# Mutations at the interface between a nanobody and Helicobacter TonB

A histidine projected from a helix in the modelled binding site on the Helicobacter energy transducer TonB, where it met a tryptophan, a leucine and an aspartate of a designed nanobody (VHH). The structures and binding effects described here were all computed rather than measured, and they may be mistaken.

Target sequence: MKSAIDSHTKYPRQARKMRIQSKVVVGFLWTKQRELRDLKILKSSGHNLLDENSLHTIQKASRSFPTYTNNVRLQIPIIYQLED

Starting nanobody: EVQLAESGGGLVEPGGSLRLSCAASGRTSSILSMGWGRQAPGKQRELVATIWTSGLIDYVDSVKGRFTISRDNAKNTVYLQMNSLKPEDTAVYYCNALVRQGEGSYHKSWGQGTQVTVSS

This is the structural model for those sequences.
């Protein structure tokens, strides 16, 4: 699951131009029917652009999440850090 | 709350085109994204295309280059232009919206669905 999220994480172009670095923690329930439920920003970056990009990343990555026999509740940090 | 109304489904031959529409009503200012999912008989529902208020657009790989999602913000309506349709595109297509509920919580709303059938 985490590797799927990491491979889909992209730095929004506008956030890179403004040199915004931050962390977003996203919570969700991943059901055995492969549904995202209870999607929530647990810790905001303080920037809507990064918070929205994080929700987008989780939804896109969920296409590659494994199917579990039980519902799984997760808290996933998404880190936006410039590599200079 | 947000209500979603789909239209535009139908029967079409392989290679044909259809345009789906989904109009949102209610608390539309709370919508973060709108899009389409589909469910073929005996399969789980899959997300097909999503357009975010930020302008980001995603497609599932199987429809890239054939389907185009667009949005009319004045009408709170999204469209799915489906070209080069194949029999494997046969499914019930559901409109969806990711809706902000406050305090960082989001809910995905779904419409009632519209049938698309691609058959010789």
């Amino acid at each position: 699951m985490k590797s799927a999220i990491d491979s889909h994480t992209k730095y929004p172009r506008q956030a890179r131009k403004m040199r915004i670095q931050s962390k977003v923690v996203v919570g969700f329930l991943w059901t055995k029917q492969r549904e995202l439920r209870d999607l929530k920003i647990l810790k905001s970056s303080g920037h809507n652009l990064l918070d929205e990009n994080s929700l987008h990343t989780i939804q896109k990555a969920s296409r590659s999440f494994p199917t579990y026999t039980n519902n799984v509740r997760l808290q996933i940090p998404i880190i936006y850090q410039l590599e200079d | 709350e947000v209500q979603l109304a789909e239209s535009g489904g139908g029967l079409v031959e392989p290679g044909g085109s259809l345009r789906l529409s989904c109009a949102a009503s209610g608390r539309t200012s709370s919508i973060l994204s709108m899009g389409w999912g589909r469910q073929a008989p005996g399969k789980q529902r899959e997300l097909v295309a999503t357009i975010w208020t930020s302008g980001l657009i995603d497609y599932v790989d199987s429809v890239k280059g054939r389907f185009t999602i667009s949005r009319d913000n004045a009408k709170n309506t999204v469209y799915l232009q489906m070209n080069s349709l194949k029999p494997e595109d046969t499914a019930v297509y559901y409109c969806n919206a990711l809706v902000r509920q406050g305090e960082g919580s989001y809910h995905k709303s779904w419409g009632q669905g519209t049938q698309v059938t691609v058959s010789s």

Residues are numbered sequentially along each chain, not by an antibody scheme. The histidine, target H56, shared its helix with E52, L55, Q59 and K60, and the binder's CDR2 lay against this surface. Beside it, CDR3 formed backbone hydrogen bonds with target L39 and I41, along the edge of a strand and its adjoining loop. Each trial made one mutation in the parent sequence, meaning the best design up to that point, and was judged against it.

## CDR2 on the helix and CDR3 along the strand

In trial 1, T53S in CDR2 ranked far lower than the parent sequence. Binder T53 had only grazed target E52, yet with serine the nanobody could not be placed reliably on TonB. Serine keeps the hydroxyl but lacks threonine's branching methyl group, which may have helped shape the loop. So slight a contact did not itself explain the result.

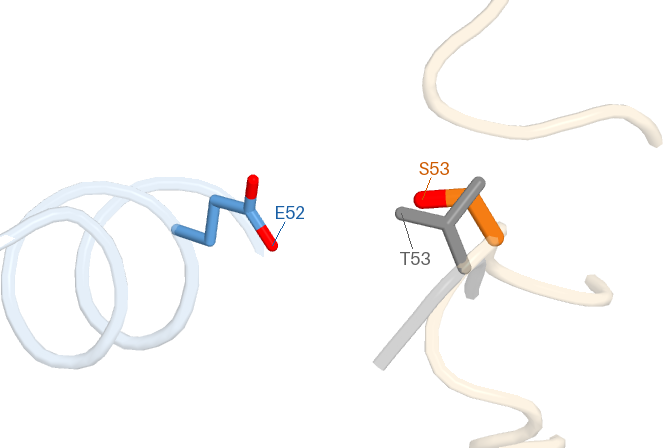
Binder mutation T53S beside target E52, with the old side chain in gray, the new one in orange and the target in blue. In every panel, a dashed line is a polar contact in that particular model; only those that persist from model to model count as bonds in the text.

Trial 2 placed S105E in CDR3 and was predicted to be very harmful. The serine had made glancing contact with target L39 and K40, and the glutamate variant had no dependable binding geometry. A carboxylate near a lysine might seem attractive, but the proximity of opposite charges does not ensure a useful salt bridge. The cause of the loss remained unclear.

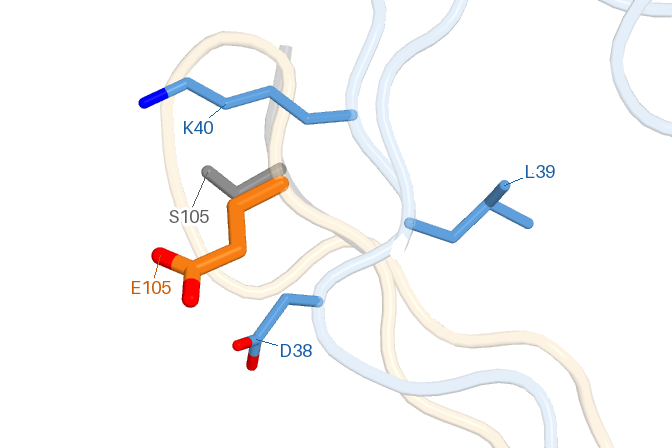
Binder mutation S105E with target D38, L39 and K40.

Y106G, at the next CDR3 position, scored far below the parent sequence in trial 3. Binder Y106 had rested against target L39 and L55 while its backbone hydrogen-bonded to that of L39. With glycine, the arrangement of the complex became uncertain. Removing the ring probably uncovered this hydrophobic patch, and the added flexibility may also have loosened the backbone pairing.

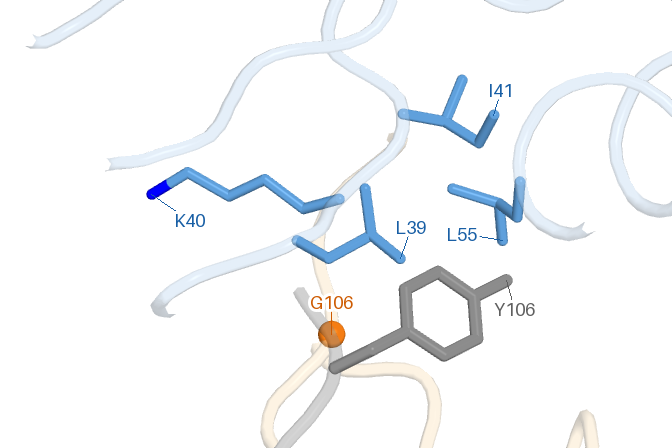
Binder mutation Y106G with target L39, K40, I41 and L55.

In trial 4, the CDR3 mutation L98V was computed to be strongly unfavorable. Binder L98 had reached target L39, whereas the valine variant did not settle into a trustworthy complex. Valine is also hydrophobic, but it is shorter and branches closer to the backbone, so it may have fitted less well between the target and the rest of CDR3.

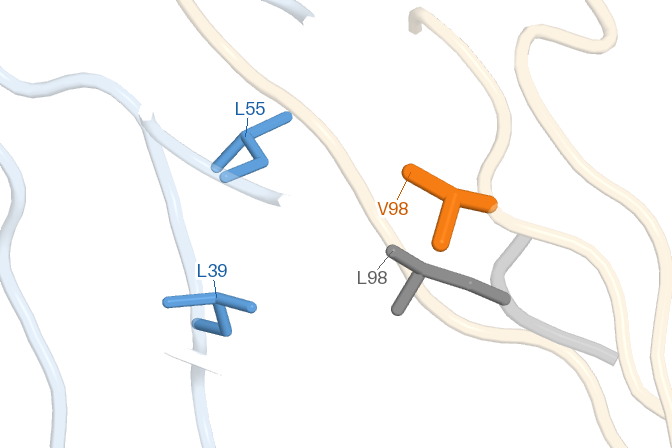
Binder mutation L98V with target L39 and L55.

Trial 5 introduced L56F in CDR2, which ranked lower. The binder's leucine had lain against target H56, and no reliable placement emerged with phenylalanine. Aromatic rings can stack on histidine, but the larger, more rigid side chain may not have suited the space available.

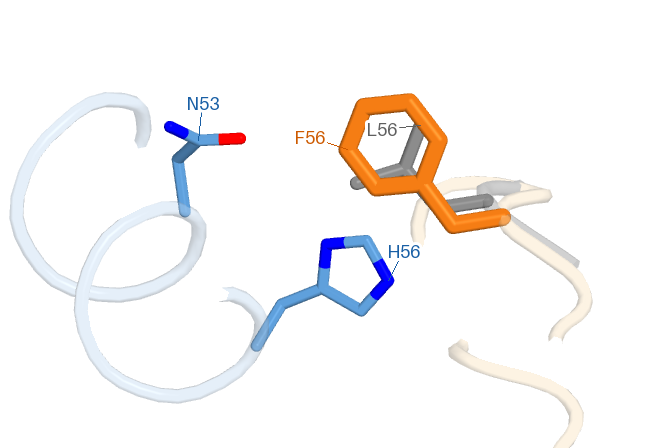
Binder mutation L56F with target N53 and H56.

Y106R in CDR3 was predicted to be very harmful in trial 6. The tyrosine's contacts with target L39 and L55 gave way to a poorly defined complex. Arginine restores much of the bulk that glycine lacks, but its flexible chain and charged tip were presumably a poor match for two leucines.

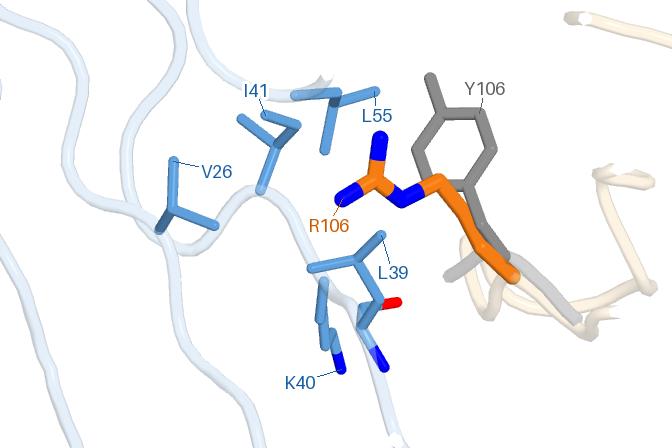
Binder mutation Y106R, with the variant overlaid on the earlier design's pose, near target V26, L39, K40, I41 and L55.

Trial 7 tested Y106W at the same position, and it too scored far below the parent sequence. Although tryptophan is aromatic, it yielded no credible arrangement over target L39 and L55. Together, the three replacements suggested that this position depended on the particular size and shape of tyrosine, and possibly on its hydroxyl. The starting design remained the parent sequence.

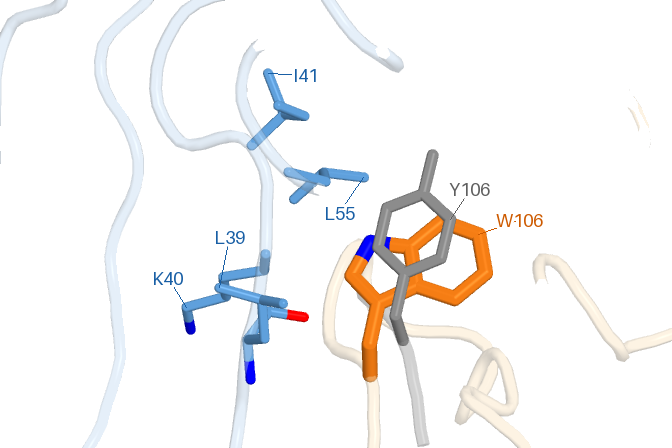
Binder mutation Y106W with target L39, K40, I41 and L55.

## CDR1 and CDR2 across the helix face

In trial 8, L32I in CDR1 ranked higher and was carried forward. Binder L32 had packed against target E52, while isoleucine only brushed E52 and L55. The contact between binder L98 and target L39 also disappeared. These lighter contacts did not account for the improvement, although branching near the backbone might have favored a useful CDR1 conformation.

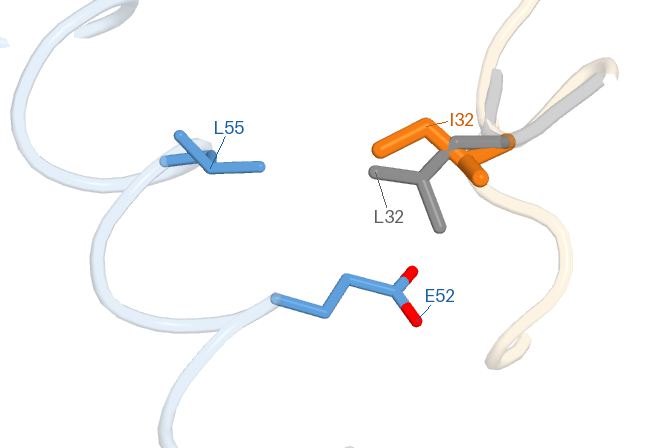
Binder mutation L32I with target E52 and L55.

Against the new parent sequence, W52H in CDR2 was computed to be unfavorable in trial 9. Binder W52 had spanned target E52, L55, H56 and Q59, but histidine kept no consistent contact with TonB. Binder R45 lost its salt bridge to target E35, T50 its hydrogen bond to target Q59, and L56 its contact with target H56. New packing of binder L47 against target R63 and binder D58 against target K60 did not compensate. The smaller ring apparently could not cover the helix as the indole had.

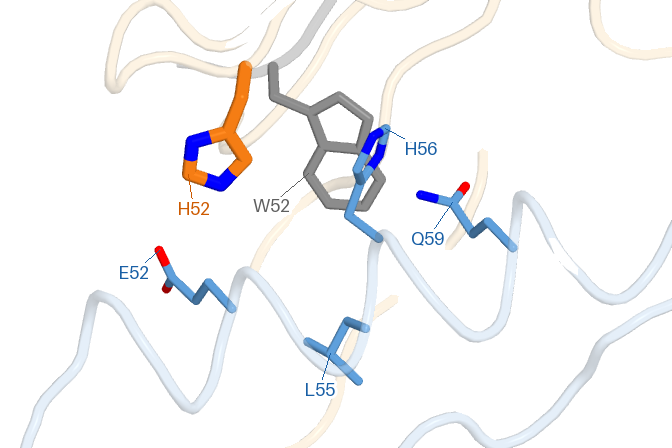
Binder mutation W52H with target E52, L55, H56 and Q59.

Trial 10 made T53Y in CDR2 and ranked far lower. Tyrosine, like threonine, made only marginal contact with target E52, and binder L98 regained its contact with target L39. Nothing in these contacts explained the large drop. Since both a smaller and a larger hydroxyl-bearing residue fared badly, threonine may have mattered mainly to the structure of the loop.

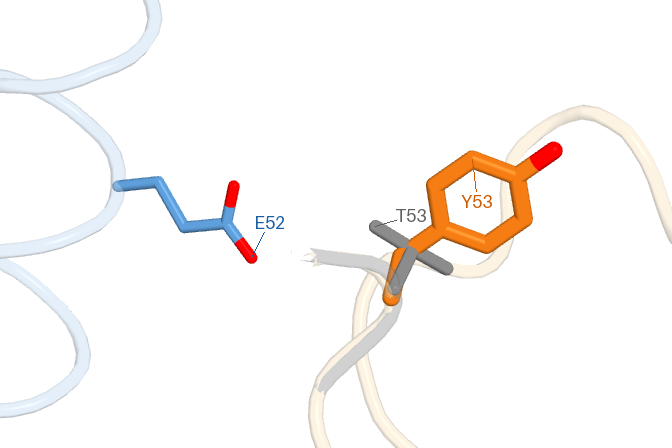
Binder mutation T53Y with target E52.

W52K, the CDR2 mutation of trial 11, was predicted to be very harmful. Of the helix surface that tryptophan had covered, lysine retained only target H56. Binder I32 and S33 also came against that histidine, with S33 forming a hydrogen bond. As with W52H, however, binder R45, T50 and L56 lost their respective interactions with target E35, Q59 and H56. The repeated pattern suggested that the broad indole helped seat other parts of the nanobody as well.

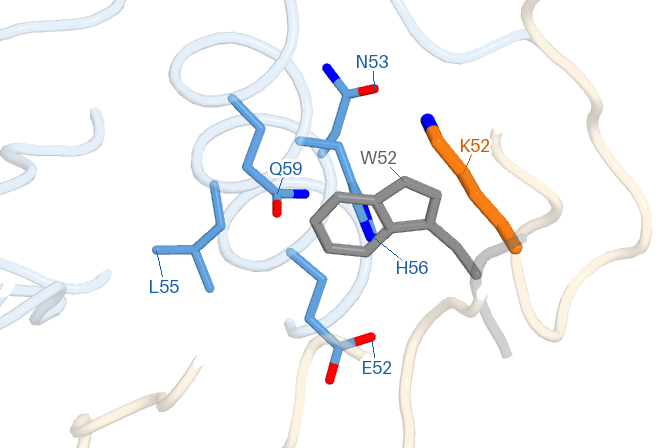
Binder mutation W52K with target E52, N53, L55, H56 and Q59.

In trial 12, L56Q in CDR2 scored below the parent sequence. Glutamine preserved the packing against target H56 and added a hydrogen bond to it, while binder Y106 gained packing and a hydrogen bond with target E52. In exchange, binder W52 lost contact with target L55, and Y106 lost its backbone hydrogen bond to target L39. The new polar interactions were perhaps worth less than the hydrophobic contact and backbone pairing that disappeared.

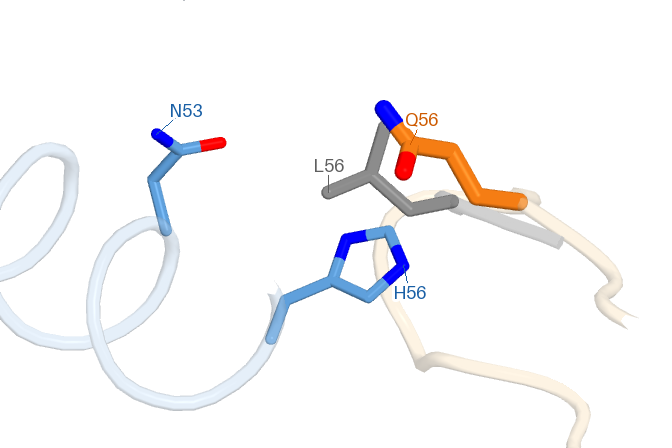
Binder mutation L56Q with target N53 and H56.

The shorter amide of L56N was computed to be strongly unfavorable in trial 13. Asparagine still lay against target H56 and no other interaction changed, so the contacts offered no explanation. Taken with phenylalanine and glutamine, the result pointed to a preference for a medium-sized aliphatic side chain here. The parent sequence still carried L32I alone.

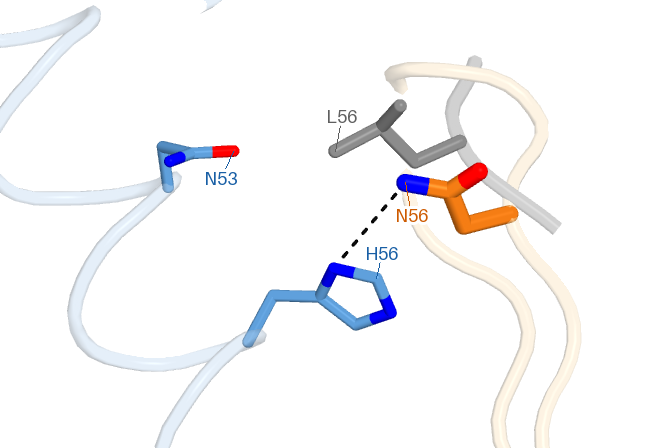
Binder mutation L56N with target N53 and H56.

## CDR3 and CDR1 around the helix and strand edge

Trial 14 introduced K108R in CDR3, which scored far above the parent sequence and was retained alongside L32I. Arginine hydrogen-bonded to target Q59, just as lysine had. The differences lay elsewhere: binder L98 packed against target L39 again, and binder Y106 gained packing and a hydrogen bond with target E52. The planar guanidinium group offers more hydrogen-bonding geometries than an amine and may have positioned CDR3 better as a whole. Similar gains had appeared in lower-ranked variants, so those contacts were unlikely to be the full explanation.

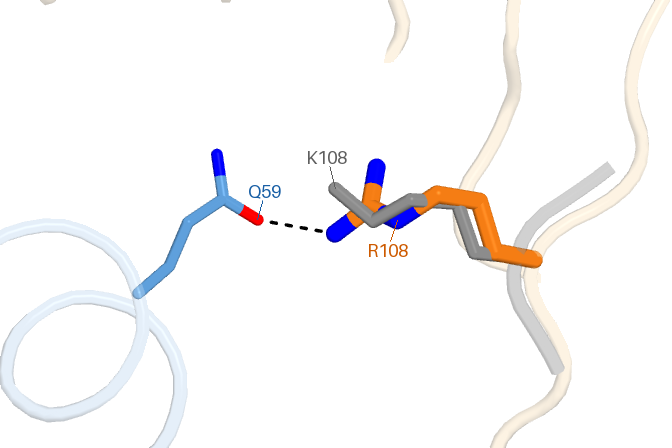
Binder mutation K108R with target Q59.

In trial 15, G104I in CDR3 was predicted to be harmful. The backbone hydrogen bond to target I41 survived, but the interactions around target E52 were rearranged. That glutamate gained packing from binder W52 and hydrogen bonds from binder T53 and the S54 backbone. It lost its contact with binder I32, its salt bridge with R100 and its hydrogen bond with Y106. A branched residue in place of glycine may have constrained the loop and exchanged one set of partners for a less favorable one.

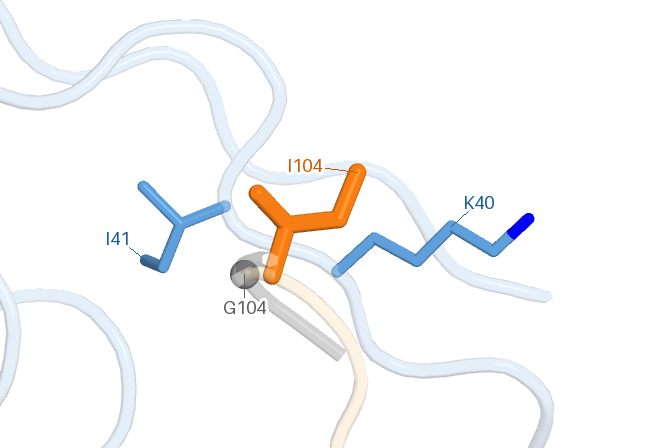
Binder mutation G104I with target K40 and I41.

I32R in CDR1 ranked lower in trial 16. Isoleucine had packed against target E52 in this parent sequence, whereas arginine only skimmed it and formed no salt bridge. Binder D58 gained packing against target H56, but binder R100 lost its salt bridge to target E52, and Y106 lost both its hydrogen bond and its packing there. An additional positive charge may have disturbed a glutamate that already had suitable partners.

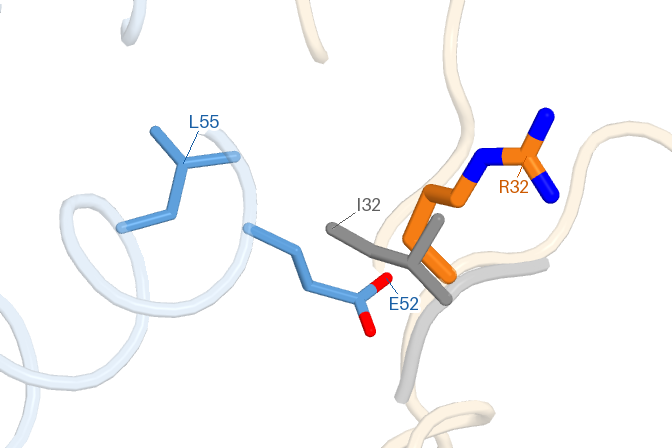
Binder mutation I32R with target E52 and L55.

## The interface as a whole

The best design combined L32I and K108R. It ranked far higher than the starting nanobody, and its interface was predicted with confidence.

Final nanobody: EVQLAESGGGLVEPGGSLRLSCAASGRTSSIISMGWGRQAPGKQRELVATIWTSGLIDYVDSVKGRFTISRDNAKNTVYLQMNSLKPEDTAVYYCNALVRQGEGSYHRSWGQGTQVTVSS

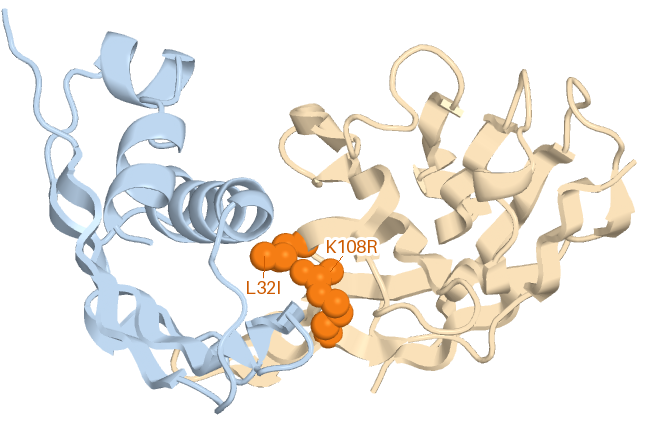
The whole final complex, with TonB in pale blue, the nanobody in pale orange and the side chains that differ from the start as orange spheres.

On the TonB helix, the predictions favored a broad aromatic surface surrounded by polar partners. Binder W52 covered target L55, H56 and Q59, and the aliphatic binder L56 lay against the histidine. Binder D58 hydrogen-bonded to target H56 and formed a salt bridge with K60, while binder T50 and R108 hydrogen-bonded to target Q59. Framework residues extended the interface, with binder Q44 against target K32 to R34, R45 paired with target E35, and L47 against target Q59. These framework positions, like T50 and D58, were never mutated, so their requirements were untested.

Along the strand edge, the favored binder kept G104 and Y106 paired with the backbone of target I41 and L39, with serine between them and L98 beside target L39. The tyrosine also linked target L55 with E52, which was further engaged by binder I32 and R100. Both predicted gains came from conservative mutations: isoleucine at binder position 32 and, more strongly, arginine at 108.

The predictions argued against replacing binder W52, T53 or Y106, shortening L98, putting an amide or aromatic ring at position 56, or adding branched bulk at 104. They also disfavored glutamate at 105 and arginine at 32, even though each position lay near an opposite charge on the target.